# An antibody interface around a methionine of holo-ACP synthase

A methionine on a helix, flanked by isoleucine and leucine side chains, lay at the center of this site on holo-ACP synthase from an unclassified Spiroplasma. The binder was an antibody Fv. All structures and outcomes here were computed, and no affinity was measured.

Target sequence: MNITNSKKMAVGVDIVENKRVKLRDRFIKRILSNNELNIFLMLLTKKRKIEFLAGRWACKEAIYKVVSKNFEFANIDIGYDENGTPIVQTKGLEAISVSISHEKKYTIAIAIL

Starting Fv: VH: QVQLVQSGAEVKKPGSSVKVSCKASGGRIRLLLISWVRQAPGQGLEWMGWIIRFFGSENYAQKFQGRVIITADESSNTAYMELNSLKSEDTAVYYCAKNPSFYRDSSSSYYYYALDIWGQGTMVTVSS VL: DIVLTQTPLSLPVSLGDQASISCRSSQSVVFLGGDTQLHWYLQKPGQSPKLLIYKVSNRYSGVPDRFSGSGSGTDFTLKISRVEAEDLGVYFCSQVDPSPPITFGAGTKLELK

Predicted complex (target, then binder):
């Protein structure tokens, strides 16, 4: 936990309706980093693909809210630690903590800095 | 670093089954994409299938669909490949191999589908 | 299915020679990932295959700089600038595509004249 005395933590949250996620090549490439795309391509079902893409989309929107500057979503790389927990792997953004949750129709992500 | 150690050589009769193990160390099998690749004597490499427990995903080459079962046991940190209804044509060395891990460290944080670490191979001989 | 055609199937050399091995794919490389998942392996006699080159041109850790990979589209090449005795064996190219996920070329045997 990276809380410091007297310093307010930045928090971003975003929610994505899974129906809005389309598996079109141009949209996928706009959202996913190369590492994330390699994970995406191993997913077996359309449902898992949509959930993954929705998760990364929501997560990067949440990151955008805590980082005060523009970035291309495809340049943000969200991977995993040794326990399978999502982590931001983009150089310079490693201090951002993220969490992603899925329901039947919606995906929510939070980013904390 | 990850090491993959396979079970020993086996001699089988046609119609039987074989189950080859692949024990991982230095990494959690749950987070490894493990492929099985075989090589008949004097022949090239043939991909059989893969498994990644973290994503609940396994995939098999069409040639082996219905005869091969690939599993992974997290408690023993071991992957398995079972080939049923063996024929003499299944005589081969069977390899397990992994892709680069998803784990972030100073050495690798990039995922690609190359098979970077291979087990030592398991010779399976099918003869009457 | 993507078919990988390696030429030559046998390549006799003298130590110190330059060697060149071709791998041609039946279809263009997967465009969605932005990466070309074409890889090269060396299998020395009695050993498991070892990764040499990943994603066309990247040398795997510990691979000498006399090995280089190049290519695009459907045509790929592995070059060895000066063949050493430890380089003898069978070279395989491979690619990744969702159907089937991994295929291999038939191999090129690098052997002494």
């Amino acid at each position: 936990m990276n809380i410091t005395n007297s310093k307010k933590m930045a928090v971003g949250v975003d929610i994505v309706e899974n129906k809005r996620v389309k598996l079109r090549d141009r949209f996928i490439k706009r959202i996913l980093s190369n590492n994330e795309l390699n994970i995406f391509l191993m997913l077996l079902t359309k449902k898992r693909k949509i959930e993954f893409l929705a998760g990364r989309w929501a997560c990067k929107e949440a990151i955008y809210k805590v980082v005060s500057k523009n970035f291309e979503f495809a340049n943000i790389d969200i991977g995993y630690d040794e326990n399978g927990t999502p982590i931001v792997q983009t150089k310079g953004l490693e201090a951002i903590s993220v969490s992603i949750s899925h329901e039947k129709k919606y995906t929510i992500a939070i980013a904390i800095l | 670093q990850v090491q993959l150690v396979q079970s020993g050589a086996e001699v089988k009769k046609p119609g039987s089954s074989v189950k080859v193990s692949c024990k991982a160390s230095g990494g959690r099998i749950r987070l490894l994409l493990i492929s099985w690749v075989r090589q008949a004597p004097g022949q090239g490499l043939e991909w059989m299938g893969w498994i990644i427990r973290f994503f609940g995903s396994e995939n098999y080459a069409q040639k082996f669909q219905g005869r091969v079962i690939i599993t992974a046991d997290e408690s023993s940190n071991t992957a398995y490949m079972e080939l049923n209804s063996l024929k003499s044509e299944d005589t081969a060395v069977y390899y397990c191999a992994k892709n680069p891990s998803f784990y972030r460290d100073s050495s690798s944080s990039y995922y690609y589908y190359a098979l970077d670490i291979w087990g030592q191979g398991t010779m399976v001989t099918v003869s009457s | 299915d993507i078919v990988l055609t390696q030429t030559p199937l046998s390549l006799p050399v003298s130590l110190g020679d330059q060697a060149s091995i071709s791998c041609r794919s039946s279809q263009s490389v997967v465009f969605l990932g932005g990466d070309t998942q074409l890889h090269w392996y060396l299998q020395k006699p009695g050993q498991s295959p070892k990764l040499l080159i990943y994603k066309v041109s990247n040398r795997y850790s510990g691979v000498p700089d006399r090995f280089s990979g190049s290519g695009s589209g459907t045509d790929f090449t592995l070059k060895i600038s000066r063949v050493e005795a430890e380089d003898l064996g069978v070279y395989f190219c491979s690619q990744v595509d969702p159907s089937p996920p991994i295929t291999f070329g038939a191999g090129t045997k690098l052997e002494l004249k």

Heavy- and light-chain residues carry the prefixes H: and L:, and target residues carry none. Numbering is sequential along each chain, not by an antibody scheme.

At the start, that methionine, M42, was surrounded by H:L33, H:I52, H:F55, H:Y111 and H:Y113. Nearby, H:F54 and H:F102 lay against Y80 on a strand. Each variant was compared with the parent sequence, the best design up to that point.

## The outer loops and the L37 patch

The first variant, H:R28V/H:N59K, replaced an arginine that grazed E82 and N83 and an asparagine that grazed L44. Predicted binding was essentially unchanged. Neither new residue kept a steady contact, suggesting that the original ones had contributed little.

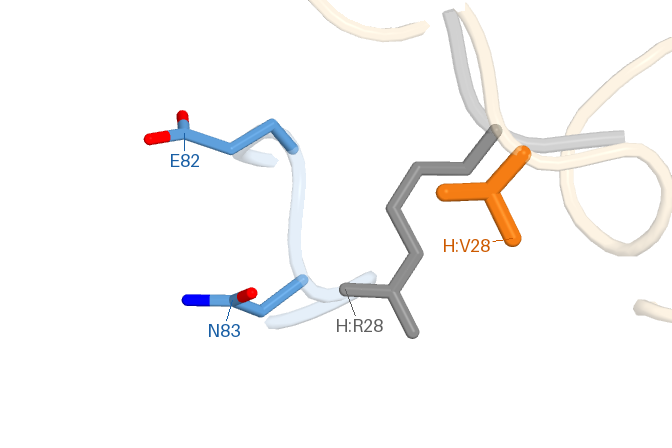
H:R28V near E82 and N83, with the old side chain gray, the new one orange and target residues blue. Dashes in these pictures mark polar contacts in a single prediction; the text follows the consensus of the predictions, so the two can differ.

L:L32I altered a CDR-L1 leucine that rested against D25, I28, K29 and L37. It came out about level in the prediction. Isoleucine retained only K29 and L37, while L:P98 gained L41 and H:F102 lost I39.

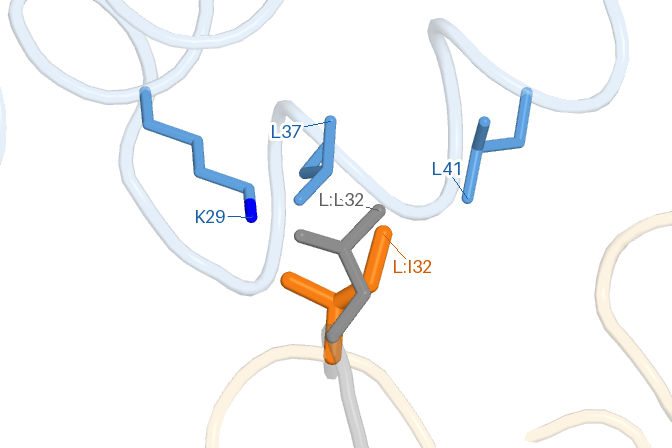
L:L32I with K29, L37 and L41, the old binder superimposed on the new pose.

L:L32G removed the same side chain entirely. Predicted binding stayed much the same. Glycine only skimmed K29, L37 and L41, so the leucine's broad contact was apparently dispensable.

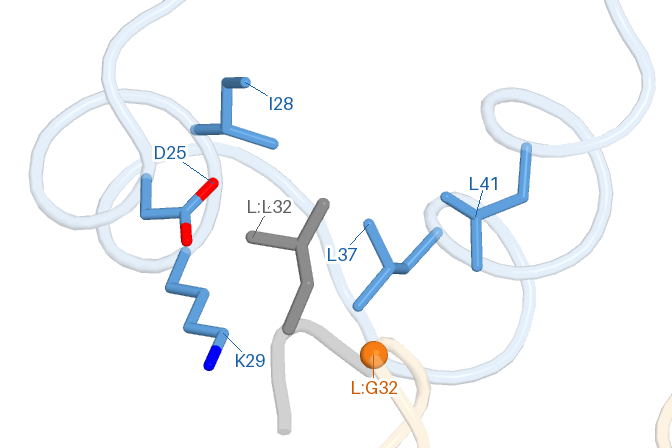
L:L32G with D25, I28, K29, L37 and L41.

H:S109G/L:L32I paired the isoleucine substitution with one at a serine that brushed N35 and Q89. The prediction hardly moved. Glycine still brushed N35, isoleucine again met K29 and L37, and packing was lost between H:F102 and I39 and between H:Y113 and N38. The starting sequence remained the parent.

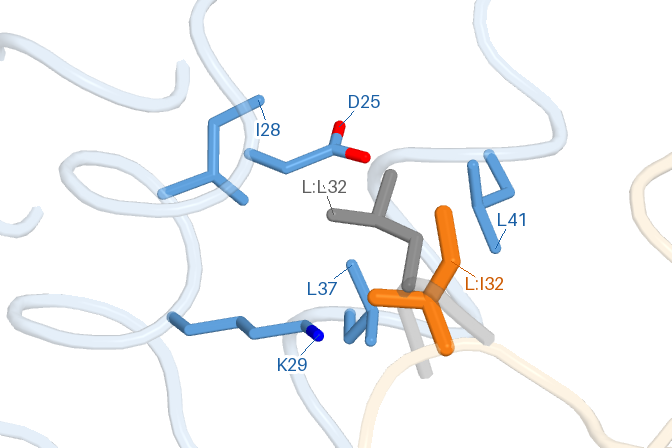
L:L32I with D25, I28, K29, L37 and L41.

## The N38–M42 helix and its surroundings

H:S57Y/L:Q37N changed two hydrogen-bonding residues: the serine bonded to the M42 backbone, and the glutamine to N38. This variant came out behind in the prediction. Tyrosine kept the backbone bond and added packing against M42 and L44, but asparagine, one methylene shorter than glutamine, lost steady contact. H:Y111 also lost its bond to N35. Weaker polar anchoring may explain the decline, although neither substitution was tested alone.

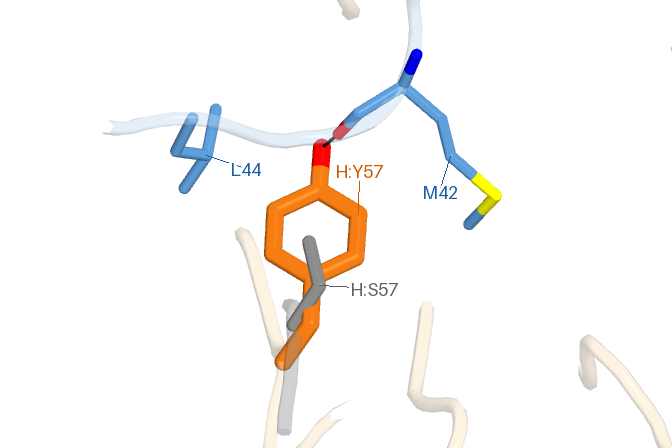
H:S57Y with M42 and L44.

H:L31Q/H:Y111L replaced a leucine lying against E82 and G84, and a tyrosine that covered N38 and M42 while its backbone bonded to N35 and N38. Predicted binding was about unchanged. Glutamine bonded to the E82 backbone. The new leucine kept the N38 bond and touched N38, I39 and M42, suggesting that an aliphatic side chain could also cover this surface.

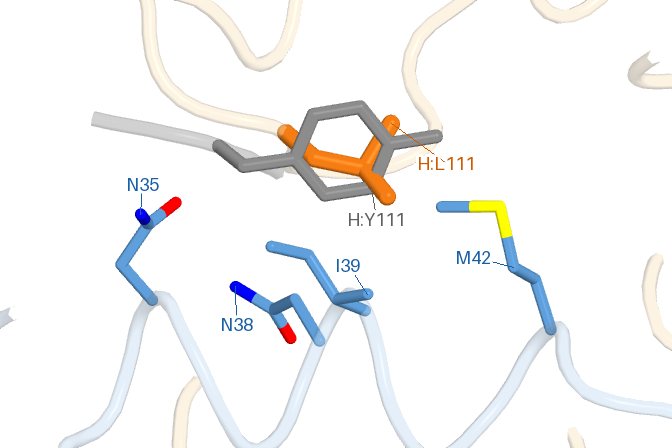
H:Y111L with N35, N38, I39 and M42.

H:R28K/L:F31G exchanged the arginine near E82 and N83, along with a phenylalanine that had no steady target contact. The pair was predicted to boost binding and became the parent sequence. Lysine hydrogen-bonded to N83, while glycine made no steady contact. Elsewhere, H:W50 gained M42 and L:P98 gained L41. The lysine's bond was a plausible contributor, but its effect was not isolated.

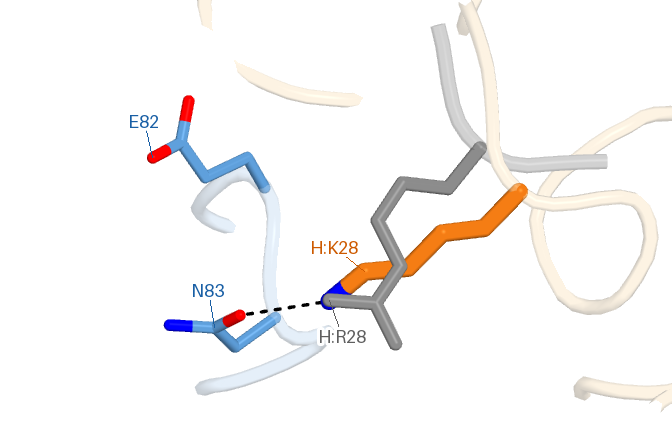
H:R28K with E82 and N83.

H:N59M replaced the asparagine at the margin of L44. It left predicted binding about where it was, and was not kept. Methionine settled against L44, a natural nonpolar pairing, but H:L31 lost E82, perhaps offsetting any gain.

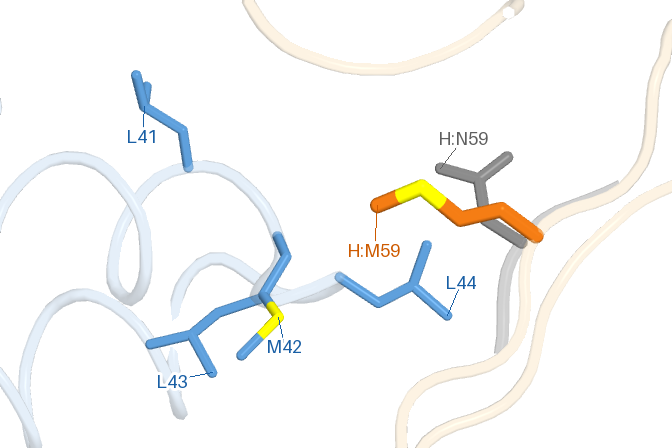
H:N59M with L41, M42, L43 and L44.

H:Y113F/L:P101T removed the hydroxyl from a tyrosine that touched N38 and M42 and bonded to their backbones, and replaced a proline without steady contact. Predicted binding improved, and both substitutions entered the parent sequence. Phenylalanine gave up the bonds but lay against N38, L41 and M42; threonine made no steady contact. H:W50, H:S57 and H:N59 all gained L44, although L:P98 lost L41. Closer nonpolar packing may have outweighed the lost bonds, but credit belonged to the pair.

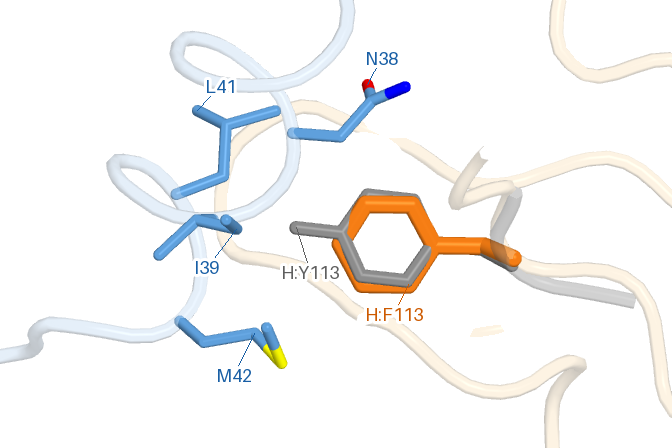
H:Y113F with N38, I39, L41 and M42.

## The heavy-chain surface between N83 and M42

H:K28L/H:L33F replaced the lysine bonded to N83 and a leucine touching M42. Predicted binding was reduced. Leucine at H:28, whose side chain cannot hydrogen-bond, made no steady contact, while phenylalanine still met M42. Either the missing bond or the bulkier ring could have been responsible.

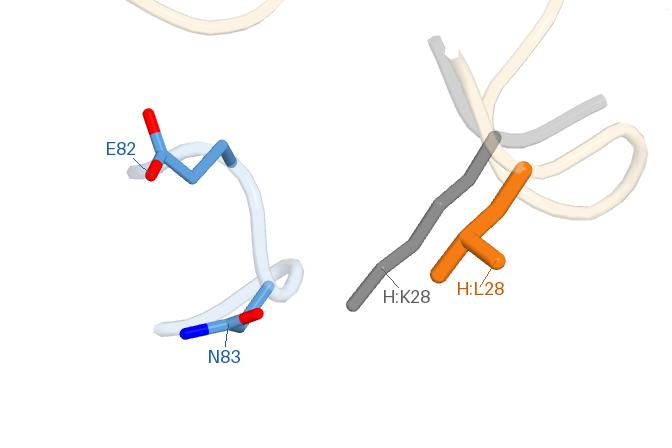
H:K28L with E82 and N83.

H:L31V/H:W50Y shrank a leucine that now rested against E82 and N83, and a tryptophan spanning M42 and L44. The variant came out far behind in the prediction. Valine only grazed E82, and tyrosine scarcely reached M42 and L44. The H:K28 bond to N83 disappeared, as did the contacts of H:F113 and L:P100 with L41. Shortening side chains at separate points probably loosened the whole fit.

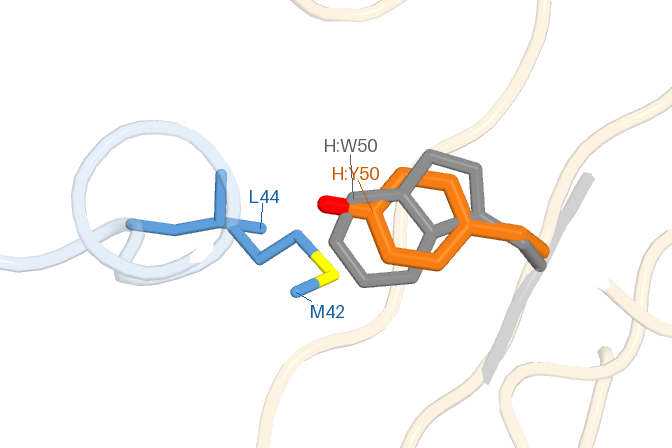
H:W50Y with M42 and L44.

## The rim at N35, L41 and R48

H:Y110D/L:S99G changed a tyrosine that skimmed N35 and a serine that skimmed L41 and L44. Predicted binding was effectively unchanged. Both replacements remained equally marginal, which probably explained the tolerance. The H:S109 backbone gained a bond to N35, and H:N59 lost L44.

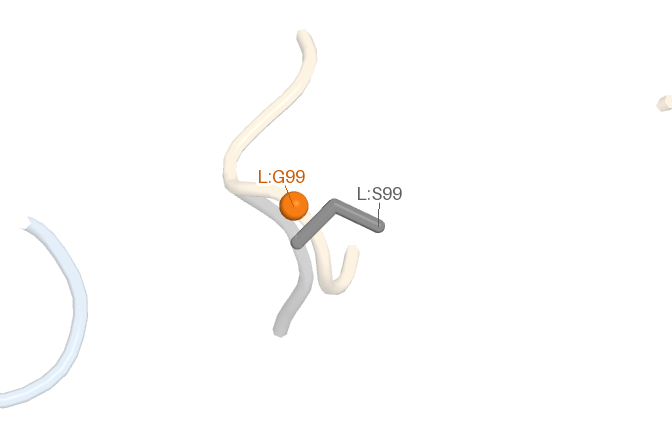
L:S99G, with no target residue close enough to be drawn.

H:G56Q added a side chain to a glycine whose backbone bonded to R48. It came out roughly level with the parent sequence in the prediction. Glutamine preserved that bond, added another to R48 and lay against the arginine. The contacts did not explain the lack of benefit.

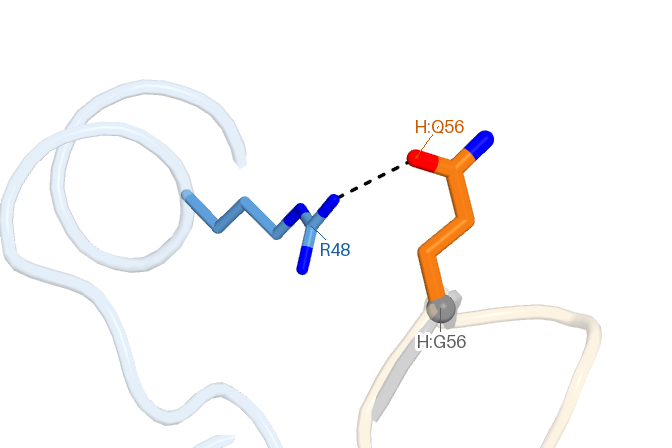
H:G56Q with R48.

L:G31F restored the original phenylalanine where glycine had made no steady contact. This single substitution came out ahead in the prediction and was carried forward. The ring now met L41, L:L32 gained I28 and L:P98 regained L41, although H:N59 lost L44 and H:F113 lost M42. Covering the nonpolar L41 was the likely advantage. The result also suggested that lysine had driven the earlier H:R28K/L:F31G gain, though the background had since changed.

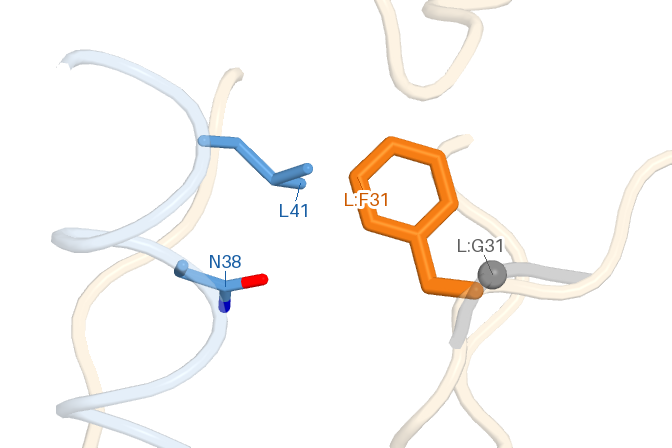
L:G31F with N38 and L41.

## The Y80 face and neighboring loops

H:F54D/H:F55Y altered adjacent CDR-H2 rings. H:F54 lay against Y80 and G84, while H:F55 touched I39, M42, L43 and Y80 and bonded to R48 through its backbone. The pair was predicted to diminish binding sharply. Aspartate made no steady contact, and tyrosine kept everything except Y80. H:F102 also lost Y80, and H:Y103 lost D81 and E82. Introducing a charge and a hydroxyl probably disrupted the aromatic cluster, though their separate effects were unknown.

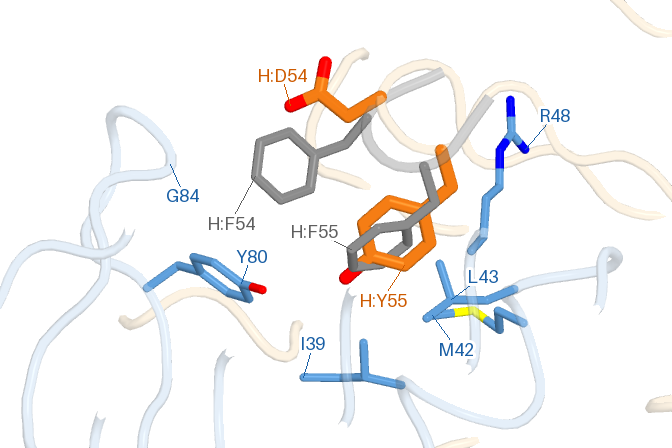
H:F55Y and H:F54D with I39, M42, L43, R48, Y80 and G84.

H:F55W/H:R104V enlarged the H:F55 ring and replaced an arginine that touched I87 and shared a backbone-to-backbone bond with Y80. Predicted binding was reduced. Both new residues preserved the old contacts, and valine added Q89. However, H:Y111 lost its N35 bond and its M42 packing, and L:P98 lost L41. The larger ring may have displaced its neighbors, but loss of the arginine could also have mattered.

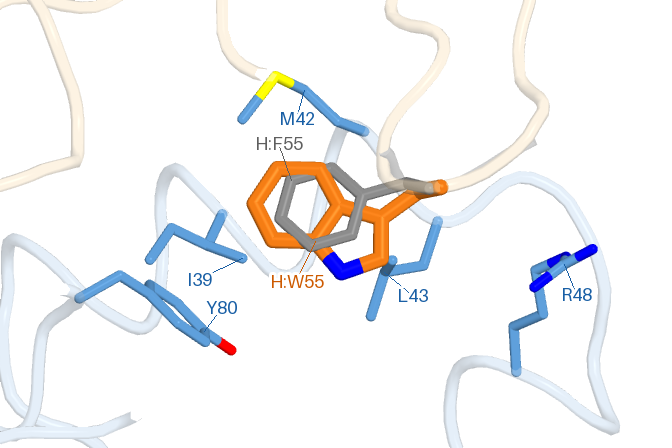
H:F55W with I39, M42, L43, R48 and Y80.

H:E58F/H:Y110V replaced residues that only brushed L44 and N35, respectively. Predicted binding showed no real change, and the parent sequence was retained. Both contacts stayed faint, consistent with tolerant edge positions, while H:F113 regained M42.

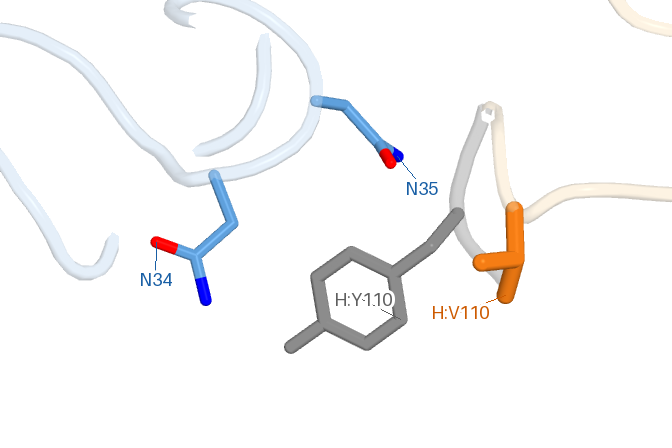
H:Y110V with N34 and N35.

## What this target wants from a binder

The best design carried H:R28K, H:Y113F and L:P101T, with L:F31 restored. It came out far ahead of the start in the prediction, and its interface was modelled with confidence.

Final Fv: VH: QVQLVQSGAEVKKPGSSVKVSCKASGGKIRLLLISWVRQAPGQGLEWMGWIIRFFGSENYAQKFQGRVIITADESSNTAYMELNSLKSEDTAVYYCAKNPSFYRDSSSSYYYFALDIWGQGTMVTVSS VL: DIVLTQTPLSLPVSLGDQASISCRSSQSVVFLGGDTQLHWYLQKPGQSPKLLIYKVSNRYSGVPDRFSGSGSGTDFTLKISRVEAEDLGVYFCSQVDPSPTITFGAGTKLELK

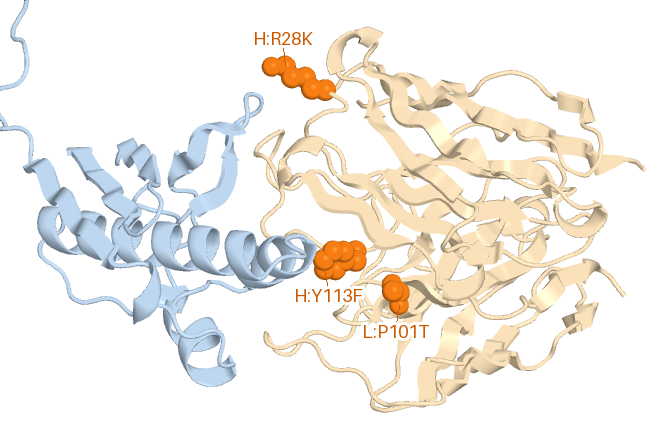
The final complex, with the target pale blue, the binder pale orange and side chains that differ from the start as orange spheres.

The predictions favored broad nonpolar cover over L41, M42 and L44, supplied by H:W50, H:F55, H:F113 and L:F31 with support from H:L33 and H:I52. Around Y80, they favored keeping the phenylalanines at H:54 and H:55, alongside H:F102 and H:Y103. Of the retained substitutions, only the return to L:F31 was tested alone.

Polar anchors framed this core: lysine at H:28 reached N83, H:S57 bonded to the M42 backbone, and the backbones of H:F55, H:R104 and H:Y111 held R48, Y80 and N35/N38, respectively. L:32, H:59 and H:110 tolerated varied side chains, and extra contacts at the rim did not reliably improve predicted binding.

Judging from paired substitutions, the predictions argued against shrinking H:L31 and H:W50 together, and against adding charge or polarity to the H:F54/H:F55 pair. Larger rings at H:33, H:55 or H:57 also appeared only in variants with reduced predicted binding, though always beside another change.